Biochemist: A phenylalanine on a helix, with glutamates and arginines nearby, marks this site on an Smr domain-containing protein from an unclassified Nitrospirota bacterium.

The target: MPEALEEVERFLDRATLSGFSSAMIIHGIGTGALKMAVTELLKDHPLVSALRPGKPEEGGPGVTVAELKT

The starting nanobody, our first baseline: QVQLQESGGGLVMTGGSLRLSCAVSGRTVSDLVMAWFRQAPGKEREFVSGMIVLIDKTYSADSVKDRFTISRDKTKNTVYLQMNSLKPEDTAVYYCAATAFGTDDPNTEEELYDYWGQGTQVTVSS

This is the structural model for those sequences.
């Protein structure tokens, strides 16, 4: 769990430095533990402007999409 | 904790076929973006083909898209690269790579991938 959250933090840094407008985090459905942890990390994150579940074509509930502050 | 192991490389004649495998441990392949990269002698490592496994969405470099096919077997937690109509210029070390993240664009840059296999040599002879 902590390793996965560190991966998310590093990826957000890379994505914002590269100028991407969104980051897709693929966590799967599973027990929901990783989804919940990712959601808690991102909902107040300074680099994130909005948070939403994936659209069906993006993977649905197995995906969280973070829109990034540009 | 995520480990990738390639297999299936070898020597093959021009026009031949080869199937590479990438076995994934430590995380279900369905939660990953998987890709194949290759590095020919004296050249930089380049993207070959990739897949957002959760939705079975695939991308391939233009140079291989009509000859190489990426696929997966969730039961074996494995991703494949089927290489057909092989040419001497396909000679390279092929790497399997993985990440749990995507962006606005297909993940073709190697810096986006967190996990890498050791590589498997493919040699295409005349």
């Amino acid at each position: 769990m902590p390793e996965a959250l560190e991966e998310v933090e590093r990826f957000l840094d890379r994505a914002t430095l590269s100028g991407f407008s969104s980051a897709m985090i693929i966590h799967g459905i599973g027990t929901g533990a990783l989804k919940m942890a990712v959601t808690e990390l991102l909902k107040d994150h300074p680099l994130v402007s909005a948070l939403r579940p994936g659209k069906p074509e993006e993977g649905g509930p197995g995906v969280t999409v973070a829109e990034l502050k540009t | 904790q995520v480990q990738l192991q390639e297999s299936g490389g070898g020597l093959v004649m021009t026009g031949g076929s080869l199937r590479l495998s990438c076995a994934v441990s430590g995380r279900t392949v369905s939660d990953l973006v998987m890709a194949w990269f290759r590095q020919a002698p004296g050249k930089e490592r380049e993207f070959v083909s990739g897949m957002i496994v959760l939705i079975d969405k695939t991308y391939s470099a233009d140079s291989v898209k009509d000859r190489f096919t990426i696929s997966r077997d969730k039961t074996k937690n494995t991703v494949y690269l089927q290489m057909n109509s092989l040419k001497p210029e396909d000679t390279a070390v092929y790497y399997c790579a993985a990440t749990a993240f995507g962006t606005d664009d297909p993940n073709t840059e190697e810096e986006l991938y967190d996990y890498w296999g050791q590589g498997t040599q493919v040699t295409v002879s005349s």

Structural biologist: That is the target's F11, numbering each chain sequentially rather than by an antibody scheme. Every structure and binding effect here is predicted, not measured. The binder's CDR3 rests F101 and T103 against F11, while A100 and G102 form backbone hydrogen bonds with the target's strand at I26 and M24.

Biochemist: If the binder's V33H, F101Y and Y115H were the only differences, would binding stay the same?

Structural biologist: No, it is predicted to decrease, and the mutant has no reliable pose. F101 lay against the target's V8, F11 and I25, where an added hydroxyl may be unwelcome, and Y115 hydrogen-bonded to its E7. V33, in CDR1, only grazed the target.

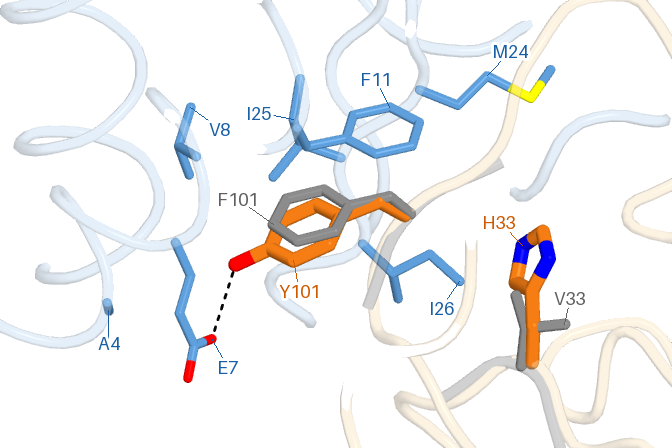
F101Y and V33H near the target's F11, I25 and I26, with old side chains gray, new ones orange and target residues blue. Dashes in these pictures mark polar contacts in a single prediction; some don't hold up in repeat predictions, and the text doesn't count them.

Biochemist: True or false: the mutant with D31S, I55Y and Y115R binds less tightly than the baseline.

Structural biologist: True, far less tightly by prediction, with no trustworthy placement. D31 hardly met the target, but I55 in CDR2 packed against its E57 and E58, where tyrosine may be too bulky. Arginine at 115 could in principle pair with the target's E7, yet nothing shows that happening.

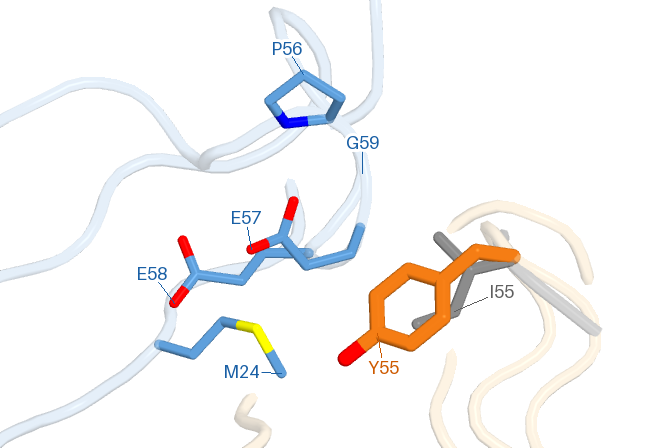
I55Y, laid onto the baseline's pose, near the target's E57 and E58.

Biochemist: Do R27N, D31N and I52S leave binding unchanged?

Structural biologist: No, computed binding goes down, and the docking is uncertain. The binder's D31 and I52 made only glancing contact, so the likeliest cost is R27 in CDR1: neutral asparagine cannot replace its salt bridge to the target's E7.

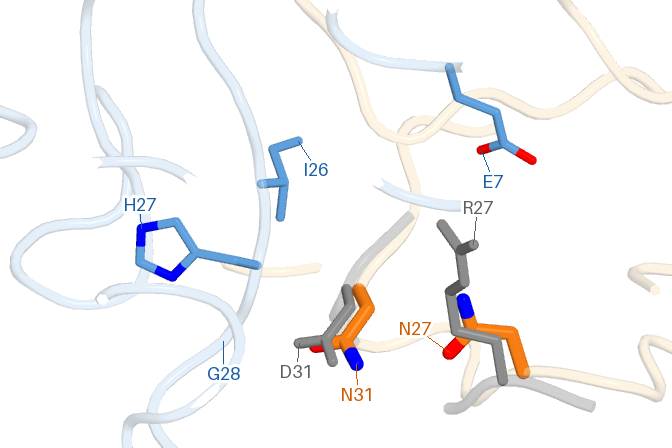
D31N and R27N near the target's E7, I26 and H27.

Biochemist: Quick question: do I55P, T103N and Y115N make it bind better?

Structural biologist: No, it is predicted to bind far worse, without a dependable pose. T103 packed against the target's F11 and F20, an oily surface for a polar amide. Proline also constrains CDR2, and asparagine at 115 may fall short of the target's E7.

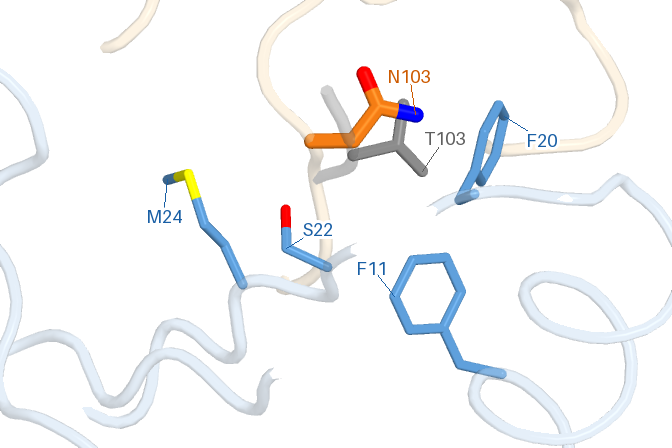
T103N beside the target's F11 and F20.

Biochemist: If we introduce D104E, L112Y and Y115E, should we expect improvement?

Structural biologist: No, expect a decline, with the complex left uncertain. D104 hydrogen-bonded to the target's S21 and S22, an arrangement a longer side chain could upset. L112 only brushed the target, while glutamate at 115 would bring like charge toward its E7.

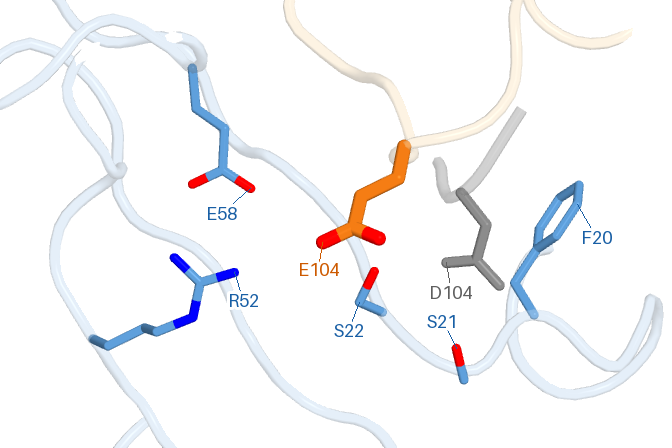
D104E near the target's F20, S21 and S22.

Biochemist: With only D31V, F101K and Y115K changed, would binding hold steady?

Structural biologist: No, it would fall steeply in the prediction, and no convincing pose emerges. Lysine at 101 would put a charge among the target's V8, F11 and I25, which plausibly outweighs changing the peripheral D31. The tyrosine that bonded to the target's E7 is gone too.

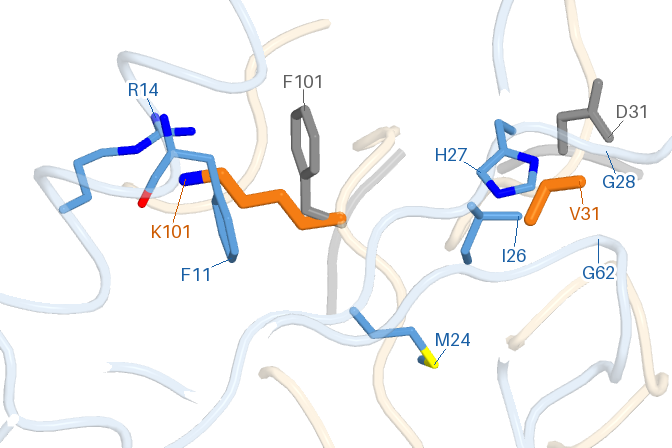
F101K and D31V, laid onto the baseline's pose, near the target's F11 and I26.

Biochemist: True or false: D31L, A100V and E111W weaken binding.

Structural biologist: False; predicted binding is tighter, and this becomes the baseline. E111 offered just a backbone hydrogen bond to the target's R14. W111 keeps it and spreads its ring over the target's F11, R14 and F20. L31 packs on the target's I26 and G28, which aspartate only grazed, and V100 retains the strand bond. The added hydrophobic contact seems to outweigh salt bridges lost by the binder's R27 and D114.

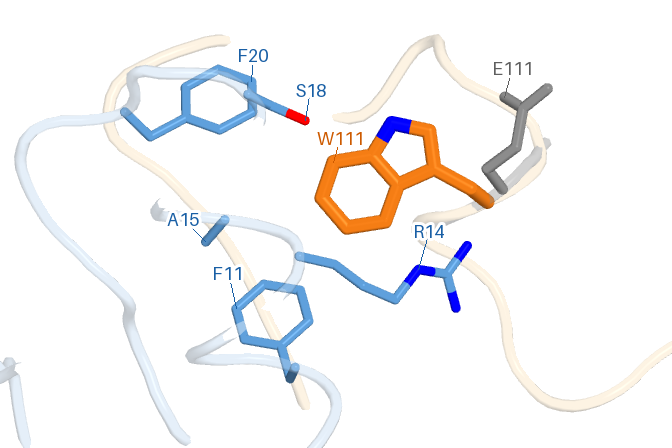
E111W beside the target's F11, R14 and F20.

Biochemist: Is binding unchanged by S30D, V100G and G102W?

Structural biologist: No, modelled binding goes down. Both strand bonds survive, and W102 adds packing on the target's M24, I26, E58 and V63. D30 skims the target's I26, where serine had no steady contact, and the binder's L31 leaves the target's G28. These contacts don't explain the decline.

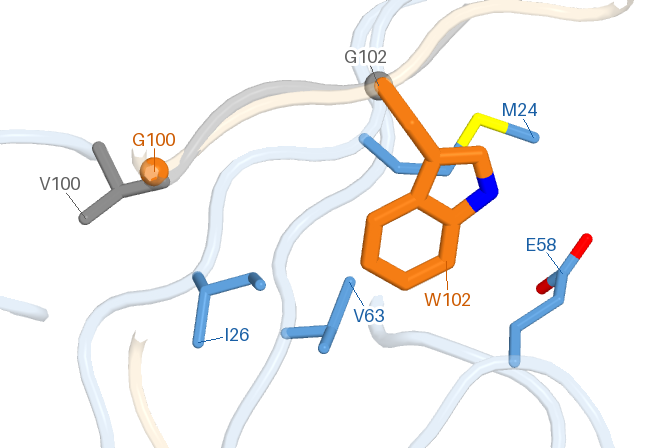
G102W and V100G near the target's M24, I26, E58 and V63.

Biochemist: Do G102A and T103V make it bind better?

Structural biologist: Yes, predicted binding goes up, and both carry forward. Alanine keeps glycine's backbone bond and adds a methyl against the target's M24. Valine swaps threonine's hydroxyl for a methyl and touches the target's F11 as well as F20. Both suit a nonpolar surface, although the binder's D104 loses some contact with the target's F20 and S21.

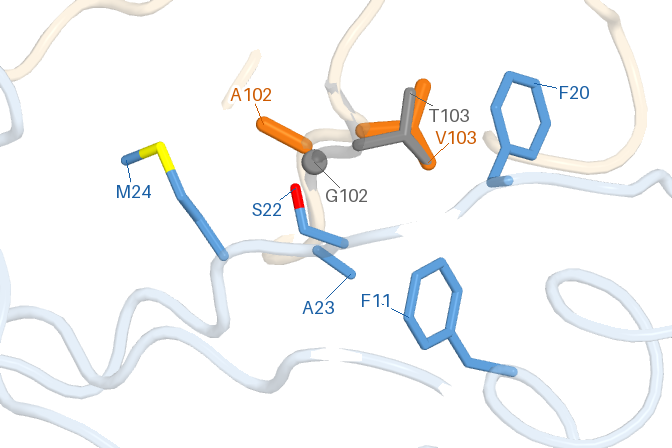
T103V and G102A near the target's F11, F20 and M24.

Biochemist: Should we expect improvement from V100G, A102W and D105T?

Structural biologist: Yes, a large improvement is expected, making this the baseline. W102 reaches beyond the target's M24 to I26, E58 and V63. G100 keeps the strand bond and adds a backbone bond to the target's E7, which the binder's R27 pairs with again. T105, like the aspartate, scarcely meets the target's F20.

G100 and W102 also appeared in the mutant with S30D, which declined. This one lacks D30 and carries V103 and T105, so context evidently matters, and no single substitution can take the credit.

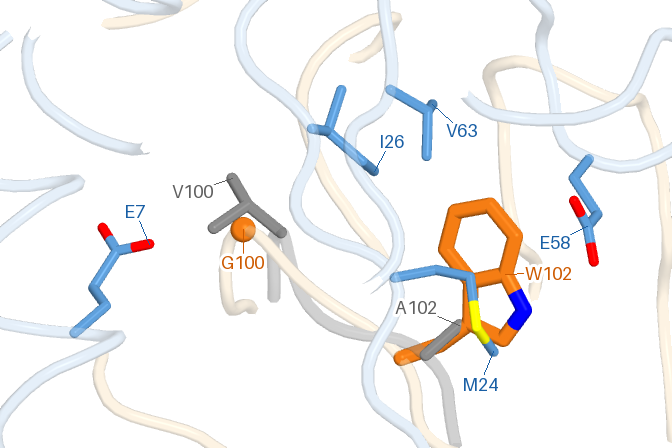
A102W and V100G near the target's E7, M24, I26 and V63.

Biochemist: If L31D, G100R and W102P were the only differences, would binding stay the same?

Structural biologist: No, it is predicted to drop sharply, with no credible pose. Proline lacks the backbone NH for pairing with the target's M24, and gives up tryptophan's broad packing. Arginine may crowd position 100, and aspartate removes L31's hydrophobic contact with the target's I26.

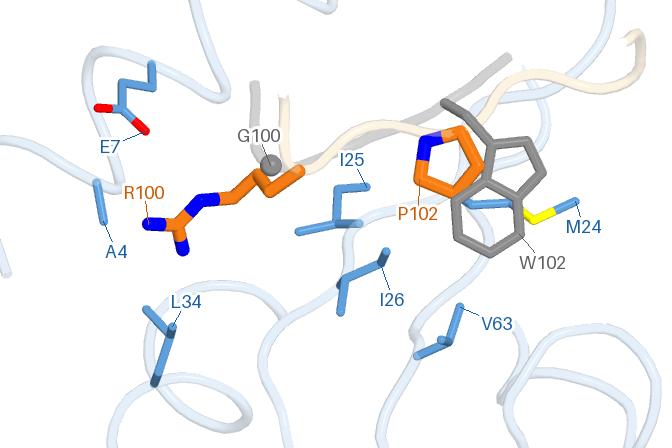
W102P and G100R near the target's E7, M24 and I26.

Biochemist: True or false: the mutant with T99D, W102A and W111G binds less tightly.

Structural biologist: True, much less tightly in the model. A102 packs only on the target's M24, and G111 abandons the aromatic patch, making just a backbone bond to the target's R14. Position 99 remains marginal, grazing the target's F11 instead of E7. Losing both large rings is the probable cause.

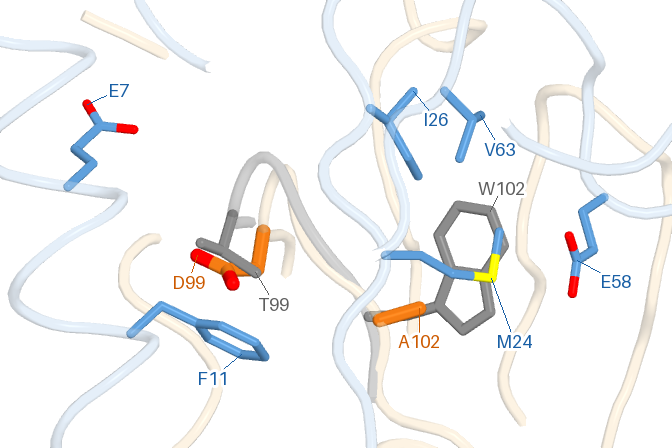
W102A and T99D near the target's F11, M24 and I26.

Biochemist: Do L32V, V33K and D104M leave binding unchanged?

Structural biologist: No, computed binding goes far down, and the placement is unreliable. Methionine cannot reproduce D104's side-chain hydrogen bonds to the target's S21 and S22. L32 and V33 only skimmed the target's I26, though lysine might disturb CDR1 itself.

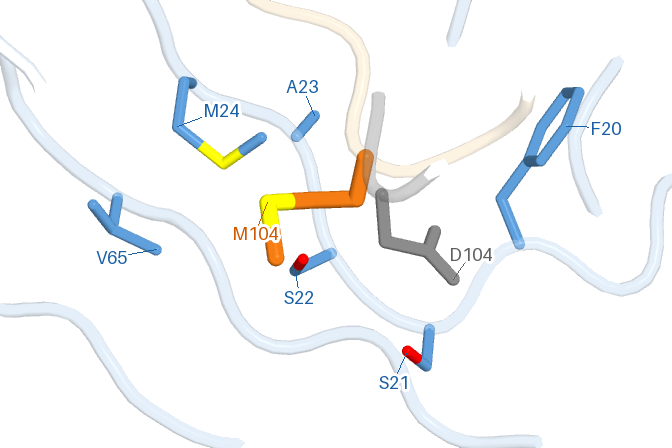
D104M, laid onto the baseline's pose, near the target's S21 and S22.

Biochemist: Do R27L and G100L make it bind better?

Structural biologist: No, it is predicted to bind far worse. R27 formed salt bridges with the target's E3 and E7, whereas leucine finds no steady partner. L100 keeps the strand bond but loses glycine's bond to the target's E7. Both substitutions withdraw polar partners from the acidic helix, which likely explains the loss.

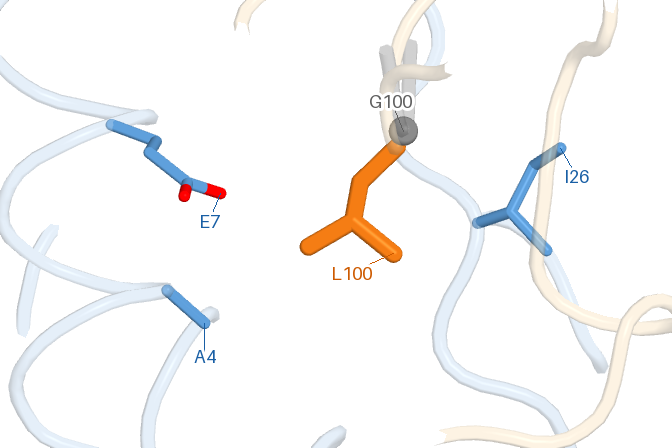
G100L near the target's A4, E7 and I26.

Biochemist: If we introduce I55V, T105I and D114T, should we expect improvement?

Structural biologist: No, expect a decline. V55 still packs on the target's E58, and I105 gains packing on its F20. T114 removes a like charge near the target's E7 but also forfeits aspartate's salt bridge to its R10. That bridge may be worth more than the repulsion costs.

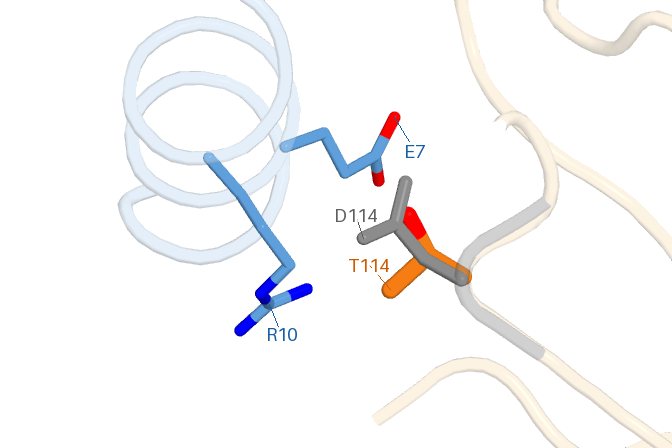
D114T beside the target's E7 and R10.

Biochemist: With only F101H, W102K and D104N changed, would binding hold steady?

Structural biologist: No, the prediction falls a long way and gives no firm pose. Histidine and lysine bring polarity where rings covered the target's F11, I25, M24 and I26. Asparagine removes the charge that probably strengthened D104's bonds to the target's serines.

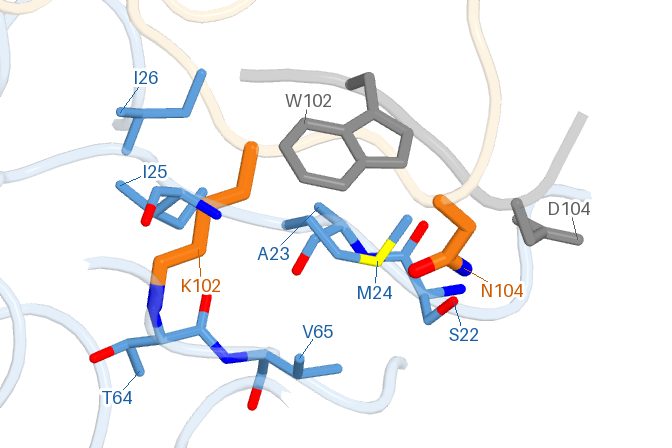
W102K and D104N, laid onto the baseline's pose, near the target's S22, M24 and I26.

Biochemist: True or false: R27E, L31R and Y115F weaken binding.

Structural biologist: True, and greatly, according to the prediction. E27 loses the salt bridges to the target's E3 and E7, whose charge it now shares. F115 still packs on E7 but has no hydroxyl to bond with it. R31 gains a hydrogen bond to the target's I26 backbone and packing on its H27, apparently too little compensation.

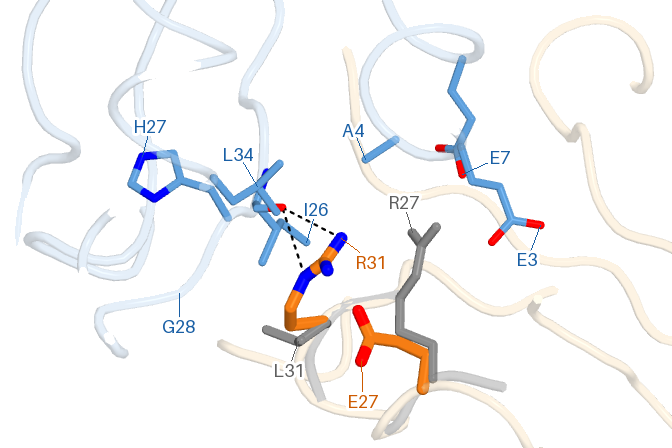
L31R and R27E near the target's E3, E7, I26 and H27.

Biochemist: Is binding unchanged by G100H, W102V and W111Y?

Structural biologist: No, modelled binding goes down heavily. H100 adds a bond to the target's I26 but loses the one to E7. V102 reaches only the target's M24. Y111 hydrogen-bonds to the target's S18 and keeps F20, but leaves F11 and R14. New polar bonds seem a poor trade for tryptophan's coverage.

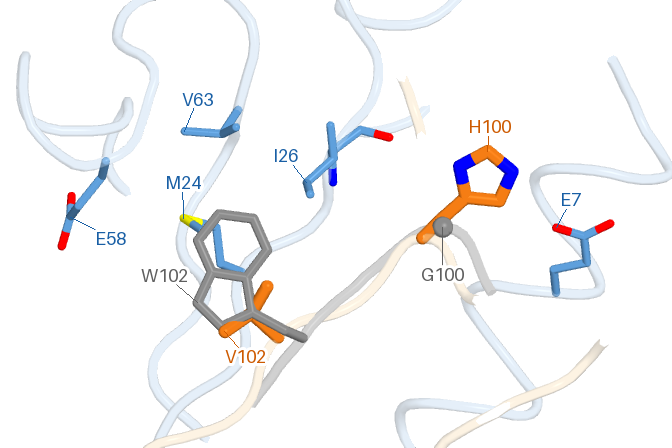
W102V and G100H near the target's E7, M24, I26 and V63.

Biochemist: Which design comes out best overall?

Structural biologist: The one carrying D31L, A100G, G102W, T103V, D105T and E111W relative to the start. It has a confidently modelled interface and far better predicted binding.

Its sequence: QVQLQESGGGLVMTGGSLRLSCAVSGRTVSLLVMAWFRQAPGKEREFVSGMIVLIDKTYSADSVKDRFTISRDKTKNTVYLQMNSLKPEDTAVYYCAATGFWVDTPNTEEWLYDYWGQGTQVTVSS

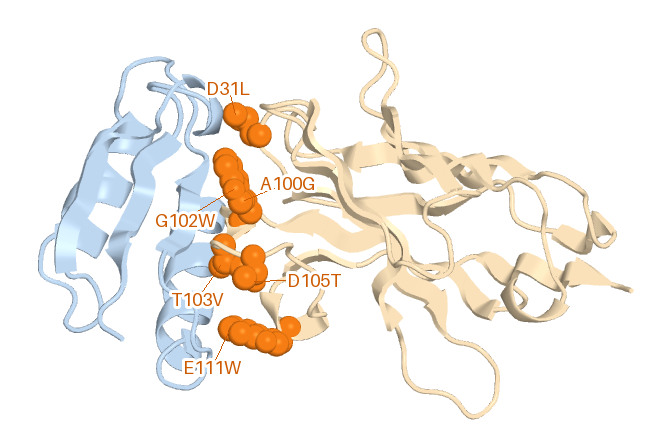
The final complex, with the target pale blue, the binder pale orange and side chains that differ from the start as orange spheres.

Biochemist: So what does this target want from a binder?

Structural biologist: The predictions favor a CDR3 that pairs with the target's strand through the backbone at 100 and 102, with hydrophobic side chains around it. That means F101 on the target's F11 and I25, W102 across its M24, I26 and V63, and V103, W111 and L112 over its F11 and F20. In CDR1, L31 adds cover for the target's I26.

They also favor specific polar partners: the binder's R27 for the target's E3 and E7, G100 and Y115 for E7, D104 for S21 and S22, and D114 for R10. They disfavor polar or charged replacements at 101 through 103, proline in the paired strand, bulk at 100, shrinking either tryptophan, and removing the positive charge at 27. Since the substitutions always come in groups, each of these preferences is an inference.